User: On the target, the UvrB/UvrC motif-containing protein from Amycolatopsis, an arginine rises from a helical patch that also offers a tyrosine, a glutamate and a lysine. What does the starting nanobody set against it? Residues are numbered straight along each chain.
Target: MPPCGPAVEIEALTSEIAEYRRRKEAAVDAQEYTQAALIRDKEKAVERRRSELIREWAATVDPVDLAEAVVSLREMVAILRRT
Starting nanobody: QVQLVESGGGLVQAGGSLRLSCAASGSSISGYDVGWYRQAPGKQREVVATSFSGLSTAYADSVKGRFTISRDNDKNTVDLQMNNLKPEDTADYYCRALRYIGSTLTYDYWGQGTQVTVSS

Computed backbone of the complex, before any changes:
């Protein structure tokens, strides 16, 4: 089965984060600290978006398909969702 | 070799709008991160907005929601739409085109600037 849409988007965001990190490093090396800060803020926003997608995707995966801790995982996830 | 020419500056009342344009020549801007910077008298130059090549855009906190940067690779321009202008937006505005090879800033071009004055 080819990857679902969330997996493709997560991979694209991961590539985008790497691109921002390279630009941030180059800006720091060039002593462009205000530009580096702008890039860091954007990098962090993309990281947050990726974390949100990973969390949403993980919530759709049946914990039973994950190995030996399935019951504990289901209970912990259910608790987190109610709070 | 990229040459950048800014236009669209002027005098405007607070609450008004201006659109700055950065016209590039010599090379396509499609591979460049193109940003707008500003410098008020007695202050350090600061980044206002950047259009990252192949990526998204970013804005300084002071202009989010009021300014919009847009890139047109076909016209080889990068524009800055400035709405709800405030006296503190008064500055010289500069266009800058950056290109990185790997993690090294390899090409770095500046325009000569356009003056924006916002009266109260």
């Amino acid at each position: 089965m080819p990857p679902c849409g969330p997996a493709v988007e997560i991979e694209a965001l991961t590539s985008e984060i790497a691109e921002y990190r390279r630009r941030k490093e180059a800006a720091v090396d060039a002593q462009e600290y205000t530009q580096a800060a702008l890039i860091r803020d954007k990098e962090k926003a993309v990281e947050r978006r990726r974390s949100e997608l990973i969390r949403e995707w993980a919530a759709t995966v049946d914990p039973v398909d994950l190995a030996e801790a399935v019951v504990s995982l289901r209970e912990m996830v259910a608790i987190l969702r109610r709070t | 070799q990229v040459q950048l020419v800014e236009s669209g500056g002027g005098l405007v009342q607070a609450g008004g709008s201006l659109r700055l344009s950065c016209a590039a020549s010599g090379s396509s801007i499609s591979g460049y991160d193109v940003g707008w910077y500003r410098q008020a008298p007695g202050k350090q130059r600061e980044v206002v907005a950047t259009s990252f090549s192949g990526l998204s855009t970013a804005y300084a906190d002071s202009v989010k929601g009021r300014f919009t940067i847009s890139r047109d690779n076909d016209k080889n321009t990068v524009d800055l739409q400035m709405n709800n202008l405030k006296p503190e937006d008064t500055a010289d505005y500069y266009c800058r085109a950056l290109r990185y090879i790997g993690s090294t800033l390899t090409y770095d071009y500046w325009g000569q600037g356009t003056q924006v004055t916002v009266s109260s």

Expert: Asp33 in the binder's CDR1 forms a salt bridge with that arginine, the target's Arg23. In CDR2, Phe52 packs on the target's Tyr20, Arg23 and Ile39, and Leu55 on its Glu16 and Tyr20. In CDR3, Arg96 pairs with the target's Glu32 and Tyr100 lies on its Arg23 and Ala26. All of this is modelled: none of these nanobodies has been made or tested, and every binding effect discussed here is a prediction.

User: Take Ser56→Gly in CDR2 with Thr104→Ser and Thr106→Arg in CDR3. Ser56 hydrogen-bonds to the target's Tyr20 through its backbone and also to Lys42; Thr104 only grazes Ala26, and Thr106 has no steady contact. Rank this variant against the starting design: which binds more strongly?

Expert: The variant is predicted to be stronger and becomes the current lead. Gly56 keeps the backbone bond to Tyr20 but loses the one to Lys42, and Ser104 touches nothing steadily. Arg106 gains a salt bridge with the target's Glu32. That pairing of opposite charges is a likely reason, though the three substitutions are not separated.

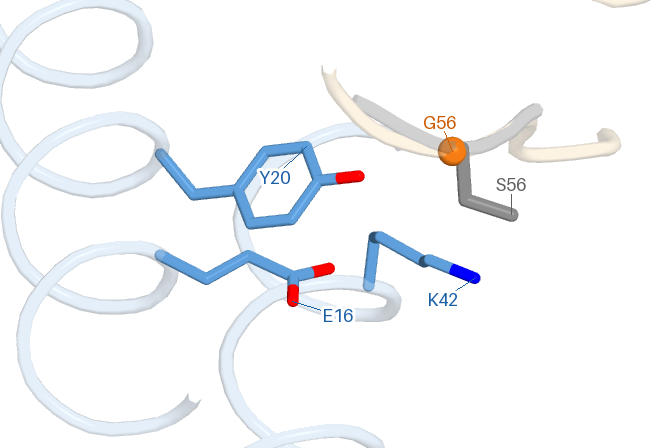
Ser56→Gly beside the target's Glu16, Tyr20 and Lys42, with the old side chain gray, the new one orange and the target's residues blue. Dashes in these pictures mark polar contacts in a single prediction; the discussion ignores those that don't recur across predictions.

User: Next come Gly102→Ser and Asp108→Ser, both in CDR3. Gly102 has no steady contact, while Asp108 sits near the target's Glu32, negative facing negative. Does this variant bind more tightly than the current lead does?

Expert: Yes, more tightly, according to the prediction, so both serines are carried forward. Neither one makes a steady contact. The likely benefit is the removal of a repulsive charge near Glu32, although Gly102→Ser came along and its share is unknown.

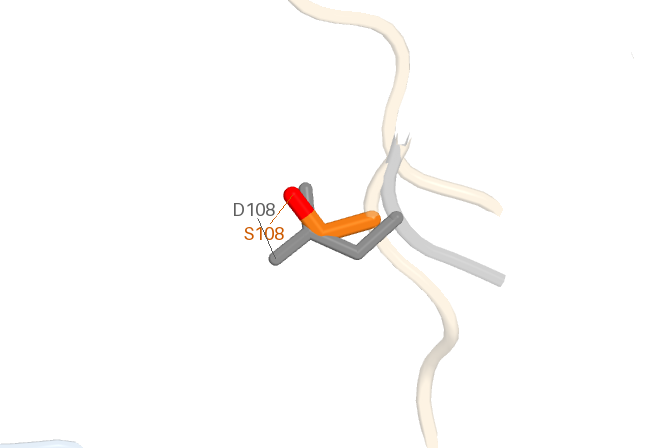
Asp108→Ser in CDR3, with no target residue close enough to be drawn.

User: Would Asp33→Glu, Thr57→Ile and Arg96→Thr be a gain or a loss? Asp33 packs on Arg23 and forms a salt bridge with it, Thr57 in CDR2 uses its backbone to bond to Lys42, and Arg96 pairs with Glu32.

Expert: A large loss, by prediction, so the current lead stands. The model no longer settles on a reliable placement, which leaves no new contacts to read. Thr96 has no charge to offer Glu32, a plausible contributor; Glu33 does keep its negative charge, and the three effects cannot be told apart.

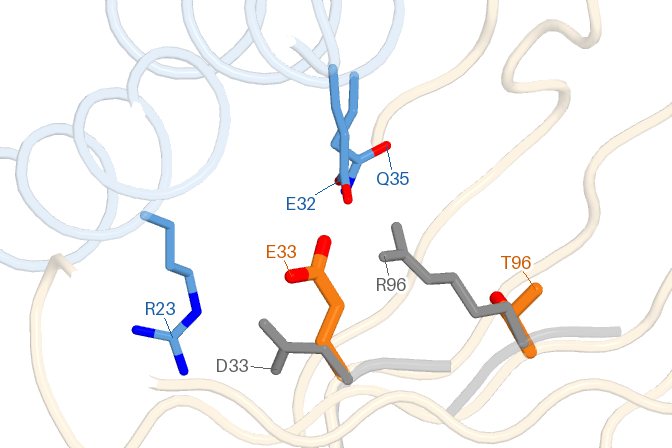
Asp33→Glu and Arg96→Thr near the target's Arg23, Glu32 and Gln35, with the variant laid onto the earlier design's pose.

User: Now Leu55→Asp in CDR2, with Tyr100→Trp and Arg106→Asn in CDR3. Leu55 packs on the target's Glu16, Glu19 and Tyr20, Tyr100 lies on Arg23, and Arg106 holds its salt bridge with Glu32. Which ranks higher, this variant or the current lead?

Expert: The current lead, which is predicted to bind far more strongly and is kept. The variant has no dependable modelled pose. Asp55 would place a negative charge beside two glutamates, which probably hurts, but the other two substitutions may matter as well.

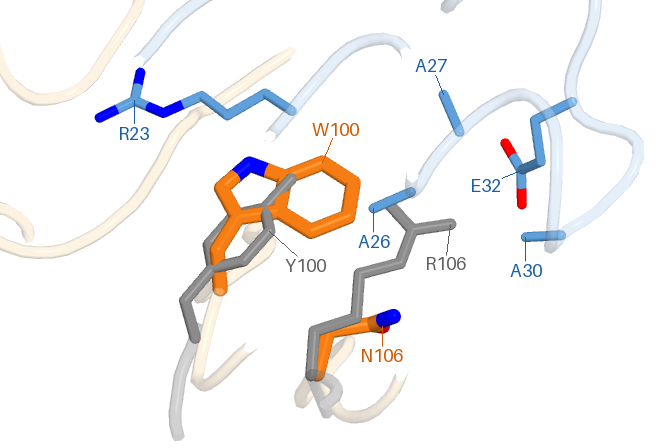
Tyr100→Trp and Arg106→Asn near the target's Arg23, Ala26, Ala27, Ala30 and Glu32.

User: Consider Asp33→Gly, Tyr100→Val and Ser103→Phe. Asp33 packs on and pairs with Arg23, Tyr100 packs on the same arginine, and Ser103 in CDR3 touches nothing steadily. Does this variant hold the target more tightly than the current lead does?

Expert: No, far less tightly, in the model's estimate, and the lead is unchanged. The nanobody is placed elsewhere on the target. Phe103 packs on Ala7, Ile10, Ile54, Trp57, Leu73 and Met76 and makes a backbone bond to Trp57; Val100 rests on Glu68, Ala69 and Leu73, while Gly33 has only a marginal contact with Glu68. A likely reading is that the greasy Phe103 favors this other surface once both partners of Arg23 are gone.

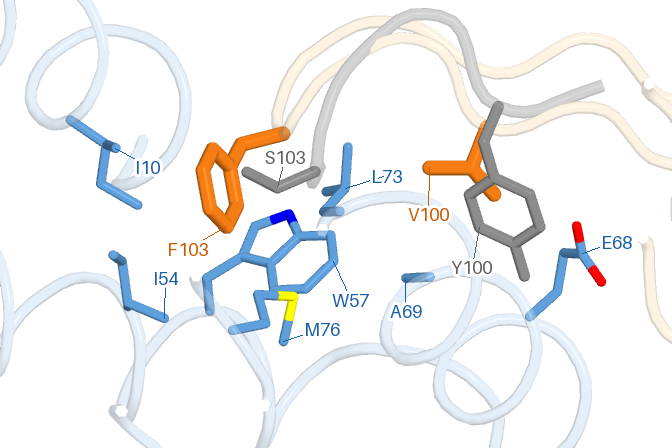
Ser103→Phe and Tyr100→Val near the target's Ile10, Ile54, Trp57, Glu68, Ala69, Leu73 and Met76, with the old binder laid onto the new pose.

User: Would Asp33→Pro, Gly56→Thr and Ala58→Leu be a gain or a loss? Asp33 pairs with Arg23, Gly56 bonds to Tyr20 through its backbone, and Ala58, also in CDR2, packs on Leu38 and Lys42.

Expert: A loss, and a large one as predicted; the current lead remains. No trustworthy pose emerges. Pro33 cannot supply the negative charge that faces Arg23, which may explain part of the drop, but the two CDR2 changes are not isolated.

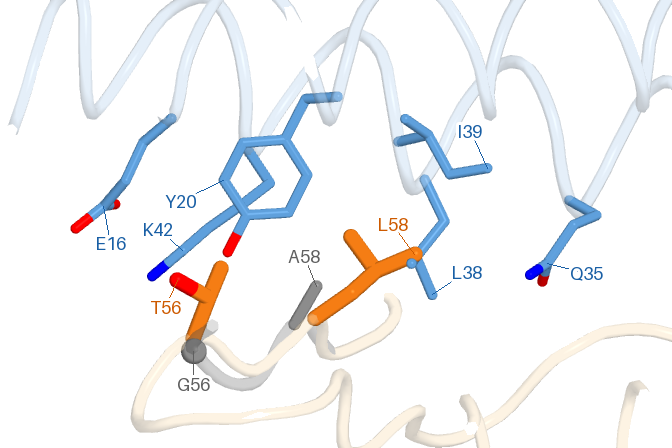
Gly56→Thr and Ala58→Leu near the target's Glu16, Tyr20, Gln35, Leu38, Ile39 and Lys42, with the variant laid onto the earlier design's pose.

User: Three CDR2 substitutions follow: Ser53→Gln, Leu55→Trp and Ala58→Glu. Ser53 makes only slight contact with Arg23, Leu55 packs on Glu16, Glu19 and Tyr20, and Ala58 on Leu38 and Lys42. How does this variant rank against the current lead?

Expert: The current lead binds far more strongly in the prediction and is retained. The variant finds no settled placement. All three new side chains are larger, so crowding is possible. Charge alone would not have foretold this, since Glu58 would face the positive Lys42.

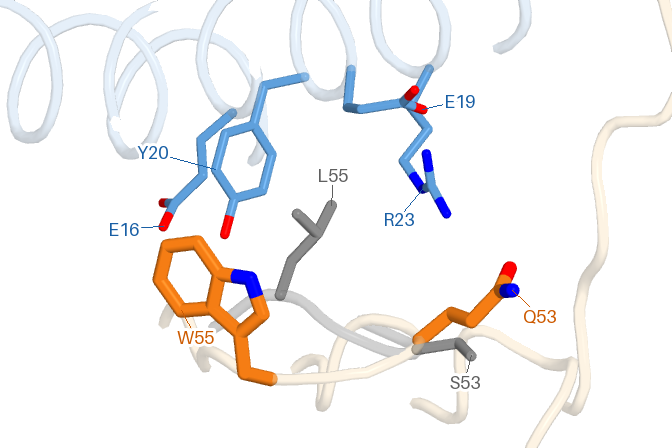
Leu55→Trp and Ser53→Gln near the target's Glu16, Glu19, Tyr20 and Arg23, with the variant laid onto the earlier design's pose.

User: A milder pair: Ala58→Ser in CDR2, where alanine packs on Leu38 and Lys42, and Arg99→Lys in CDR3, where arginine has no steady contact. Does it bind more tightly than the current lead does?

Expert: No; it is expected to bind far less tightly, and neither substitution is kept. The model loses its firm placement. Serine is more polar than alanine, but the contacts don't explain so large a drop from such small changes.

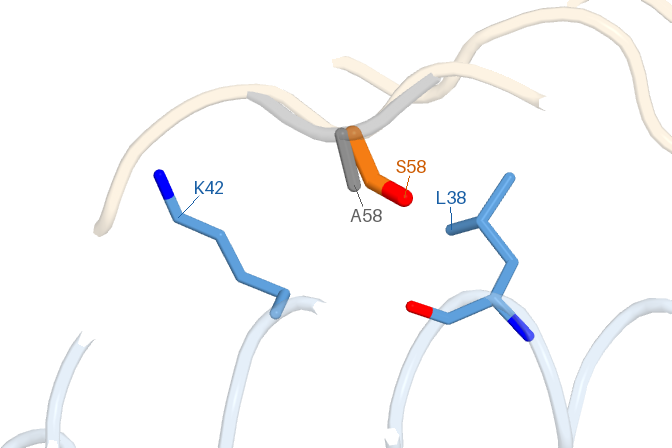
Ala58→Ser near the target's Leu38 and Lys42, with the variant laid onto the earlier design's pose.

User: What if Ala58→Trp is combined with Arg99→Lys and Leu105→Asn? Ala58 packs on Leu38 and Lys42; Arg99 and Leu105, both in CDR3, lack steady contacts. Gain or loss?

Expert: A gain, by prediction, and all three substitutions enter the current lead. Trp58 still packs on Leu38 and Lys42 and adds a hydrogen bond to Asp41. Lys99 stays free, and Asn105 just reaches Ala30. Elsewhere, Phe52 now packs on Lys42, Ser53 bonds to Arg23 through its backbone and Leu98 packs on Glu32, while Asp33 and framework Val47 give up some packing. The broad aromatic ring of Trp58 is a likely help, though its partners are not ruled out.

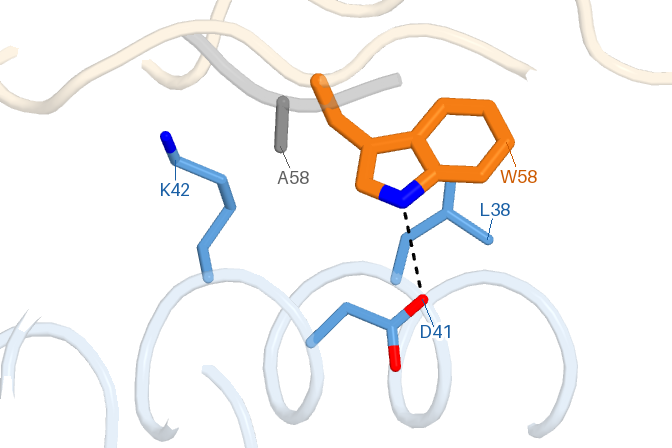
Ala58→Trp near the target's Leu38, Asp41 and Lys42.

User: Try Asp33→Asn, Arg96→Trp and Asn105→Phe. Asp33 pairs with Arg23, Arg96 pairs with Glu32, and Asn105 skims Ala30. Which binds more strongly, this variant or the current lead?

Expert: The current lead, by a wide predicted margin, so it stays. The variant yields no reliable pose. Asn33 and Trp96 remove the charged partners of both Arg23 and Glu32, a plausible cause, with Asn105→Phe an unresolved third factor.

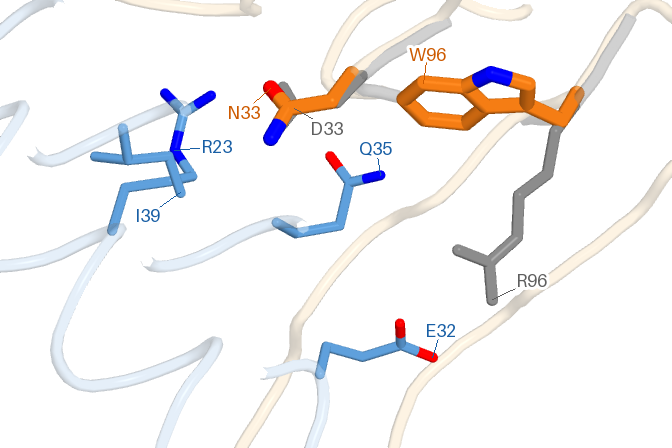
Arg96→Trp and Asp33→Asn near the target's Arg23, Glu32, Gln35 and Ile39, with the variant laid onto the earlier design's pose.

User: Now only Asp33→Val and Thr57→Asn. Asp33 forms the salt bridge with Arg23, and Thr57 bonds to Lys42 through its backbone. Is the variant the tighter binder?

Expert: No, it is predicted to be far less tight, and the current lead holds. Again the pose is not dependable. Val33 is uncharged and cannot pair with Arg23, which probably matters; what Asn57 contributes is unclear.

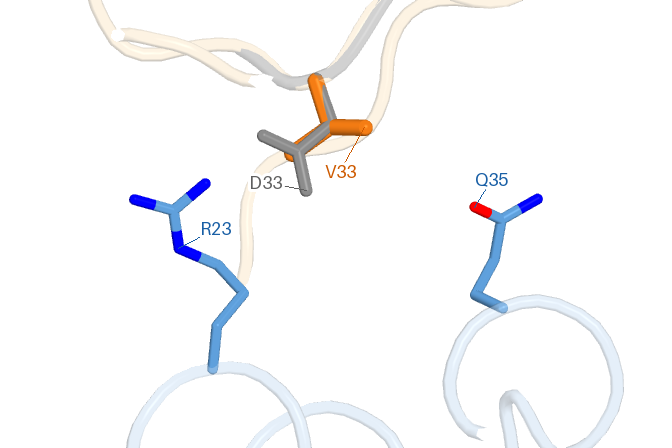
Asp33→Val near the target's Arg23 and Gln35, with the variant laid onto the earlier design's pose.

User: Would Phe52→Leu with Leu55→Thr be a gain or a loss? In CDR2, Phe52 packs on Tyr20, Leu38, Ile39 and Lys42, and Leu55 on Glu19 and Tyr20.

Expert: A large predicted loss, leaving the current lead in place. The model reaches no firm placement. Both substitutions shrink the greasy surface offered to the target, and Leu52 also gives up the aromatic ring, so weaker packing is a fair inference for the pair.

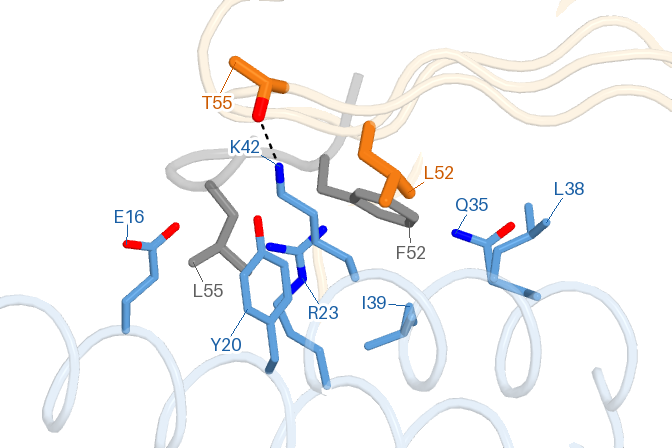
Phe52→Leu and Leu55→Thr near the target's Glu16, Tyr20, Arg23, Gln35, Leu38, Ile39 and Lys42.

User: Rank Ser53→Pro, Trp58→Ser and Leu98→Ser against the current lead. Ser53 has a backbone bond to Arg23, Trp58 packs on Leu38 and Lys42 and bonds to Asp41, and Leu98 in CDR3 packs on Glu32 and Gln35.

Expert: The current lead is predicted to bind far more strongly and is kept. In the variant the nanobody shifts. Pro53 has just a faint contact with Arg23, Ser58 packs on Lys42 alone, and Ser98 has no steady contact. Tyr37 loses its bond to Gln35, and both Val47 and Phe52 come off Leu38. Two small polar serines in place of large greasy side chains probably loosen the packing.

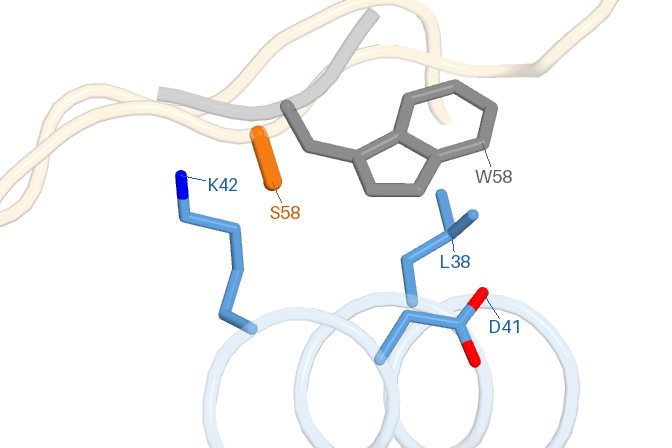
Trp58→Ser near the target's Leu38, Asp41 and Lys42.

User: Another substitution at that CDR2 position is Trp58→Asn, here with Ile101→Pro and Asn105→Asp in CDR3. Trp58 packs on Leu38 and Lys42 and bonds to Asp41; Ile101 has no steady contact, and Asn105 only brushes Ala30. Does the variant bind more tightly?

Expert: No, far less tightly, as modelled, so the current lead is unchanged. Asn58 bonds to the backbone of Leu38 but loses the packing. Asp33 gains a bond to Gln35, Tyr100 packs on Gln35 instead of Arg23 and Glu32, and Ser103 reaches Asp29, while Tyr37 loses its bond to Gln35. The lost aromatic surface at position 58 is a likely factor, not an isolated one.

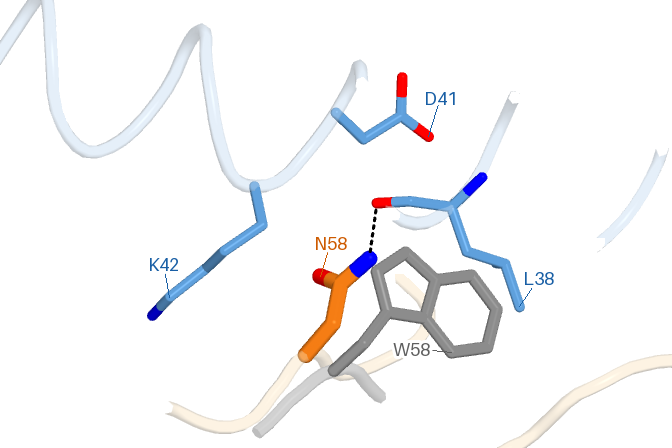
Trp58→Asn near the target's Leu38, Asp41 and Lys42.

User: Would Phe52→Tyr, Leu55→Arg and Ser104→Gly be a gain or a loss? Phe52 packs on Tyr20, Leu38, Ile39 and Lys42, Leu55 on Glu19 and Tyr20, and Ser104 on Asp29.

Expert: A loss, predicted to be large; the current lead stays. No credible pose is found. Tyr52 keeps the aromatic ring, and Arg55 would sit near a glutamate of opposite charge, so the contacts don't readily explain the result.

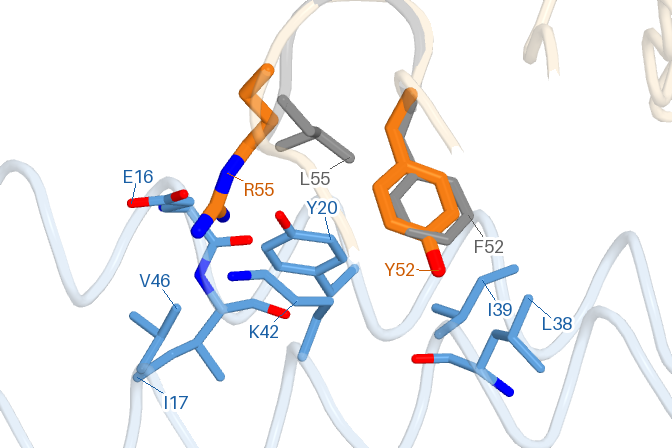
Phe52→Tyr and Leu55→Arg near the target's Glu16, Ile17, Tyr20, Leu38, Ile39, Lys42 and Val46, with the variant laid onto the earlier design's pose.

User: Take Ser53→Thr, Gly56→Ala and Leu98→Gly. Ser53 and Gly56 make backbone bonds to Arg23 and Tyr20, and Leu98 packs on Glu32 and Gln35. Which is stronger, variant or current lead?

Expert: The current lead, far stronger by prediction, so nothing changes. The variant has no well-defined placement. Gly98 has no side chain to cover Glu32 and Gln35, a reasonable partial explanation; the small additions at 53 and 56 cannot be judged separately.

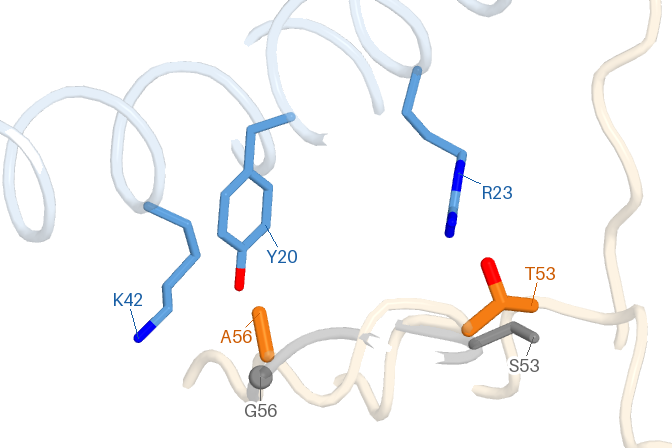
Gly56→Ala and Ser53→Thr near the target's Tyr20, Arg23 and Lys42, with the variant laid onto the earlier design's pose.

User: And Ser53→Arg with Leu98→Phe? Ser53 bonds to Arg23 through its backbone, and Leu98 packs on Glu32 and Gln35. Is this tighter than the current lead?

Expert: No, the prediction is far less tight, and the current lead is retained. The pose is unreliable. Arg53 would bring a positive charge toward the target's own Arg23, so repulsion is a likely contributor, with the effect of Phe98 unresolved.

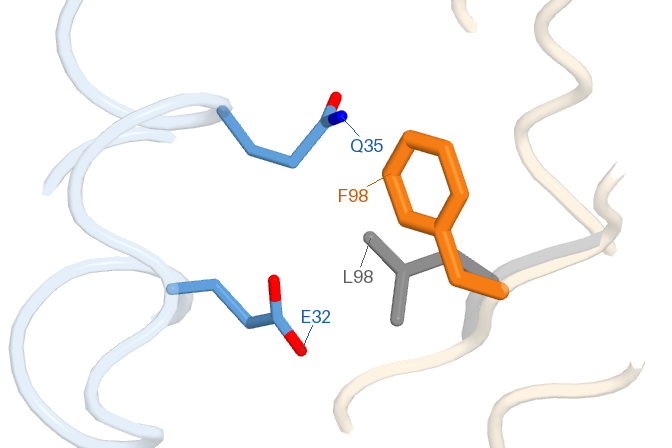
Leu98→Phe near the target's Glu32 and Gln35, with the variant laid onto the earlier design's pose.

User: Would Asp33→Asn, Phe52→Trp and Gly56→Ile be a gain or a loss? Asp33 pairs with Arg23, Phe52 packs on Tyr20, Leu38, Ile39 and Lys42, and Gly56 bonds to Tyr20 through its backbone.

Expert: A large loss, by prediction, and the current lead is kept. The model offers no secure placement. Asn33 lacks the charge that pairs with Arg23, a plausible part of the problem, while the bulkier Trp52 and Ile56 remain possible causes too.

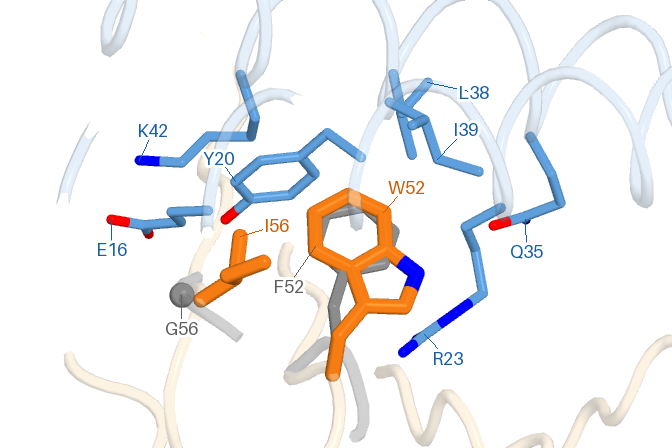
Phe52→Trp and Gly56→Ile near the target's Glu16, Tyr20, Arg23, Gln35, Leu38, Ile39 and Lys42, with the variant laid onto the earlier design's pose.

User: Which design is the overall best?

Expert: The one that took in Ala58→Trp, Arg99→Lys and Leu105→Asn, on top of Ser56→Gly, Thr104→Ser, Thr106→Arg, Gly102→Ser and Asp108→Ser. It is predicted to bind far more strongly than the starting design, through a confidently modelled interface.
Final nanobody: QVQLVESGGGLVQAGGSLRLSCAASGSSISGYDVGWYRQAPGKQREVVATSFSGLGTWYADSVKGRFTISRDNDKNTVDLQMNNLKPEDTADYYCRALKYISSSNRYSYWGQGTQVTVSS

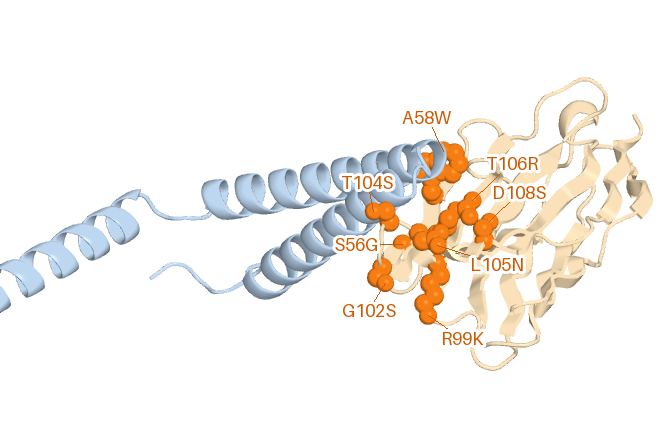
The whole final complex, with the target pale blue, the binder pale orange and the side chains that differ from the start shown as orange spheres.

User: What does this target want from a binder?

Expert: The predictions favor matched charges around a greasy core. Asp33 answers Arg23, and every replacement tried there, even Glu, belongs to a far weaker variant. Arg96 and Arg106 answer Glu32, so positive side chains suit that side and a negative one nearby, like the original Asp108, is best avoided.

In CDR2, the predictions favor Phe52 and Leu55 against Tyr20 and its neighbors, and a broad aromatic Trp58 over Leu38 and Lys42. Small Ser53 and Gly56 let the backbone reach Arg23 and Tyr20; larger residues there appear only in losing variants. In CDR3, Leu98 covers Glu32 and Gln35, while Tyr100 lies along Arg23 and the nearby alanines.

What to avoid is polar or charged replacements at 55, loss of the greasy side chain at 98, and an extra positive charge at 53. Most of these substitutions were tried in groups, so each position's own share remains uncertain.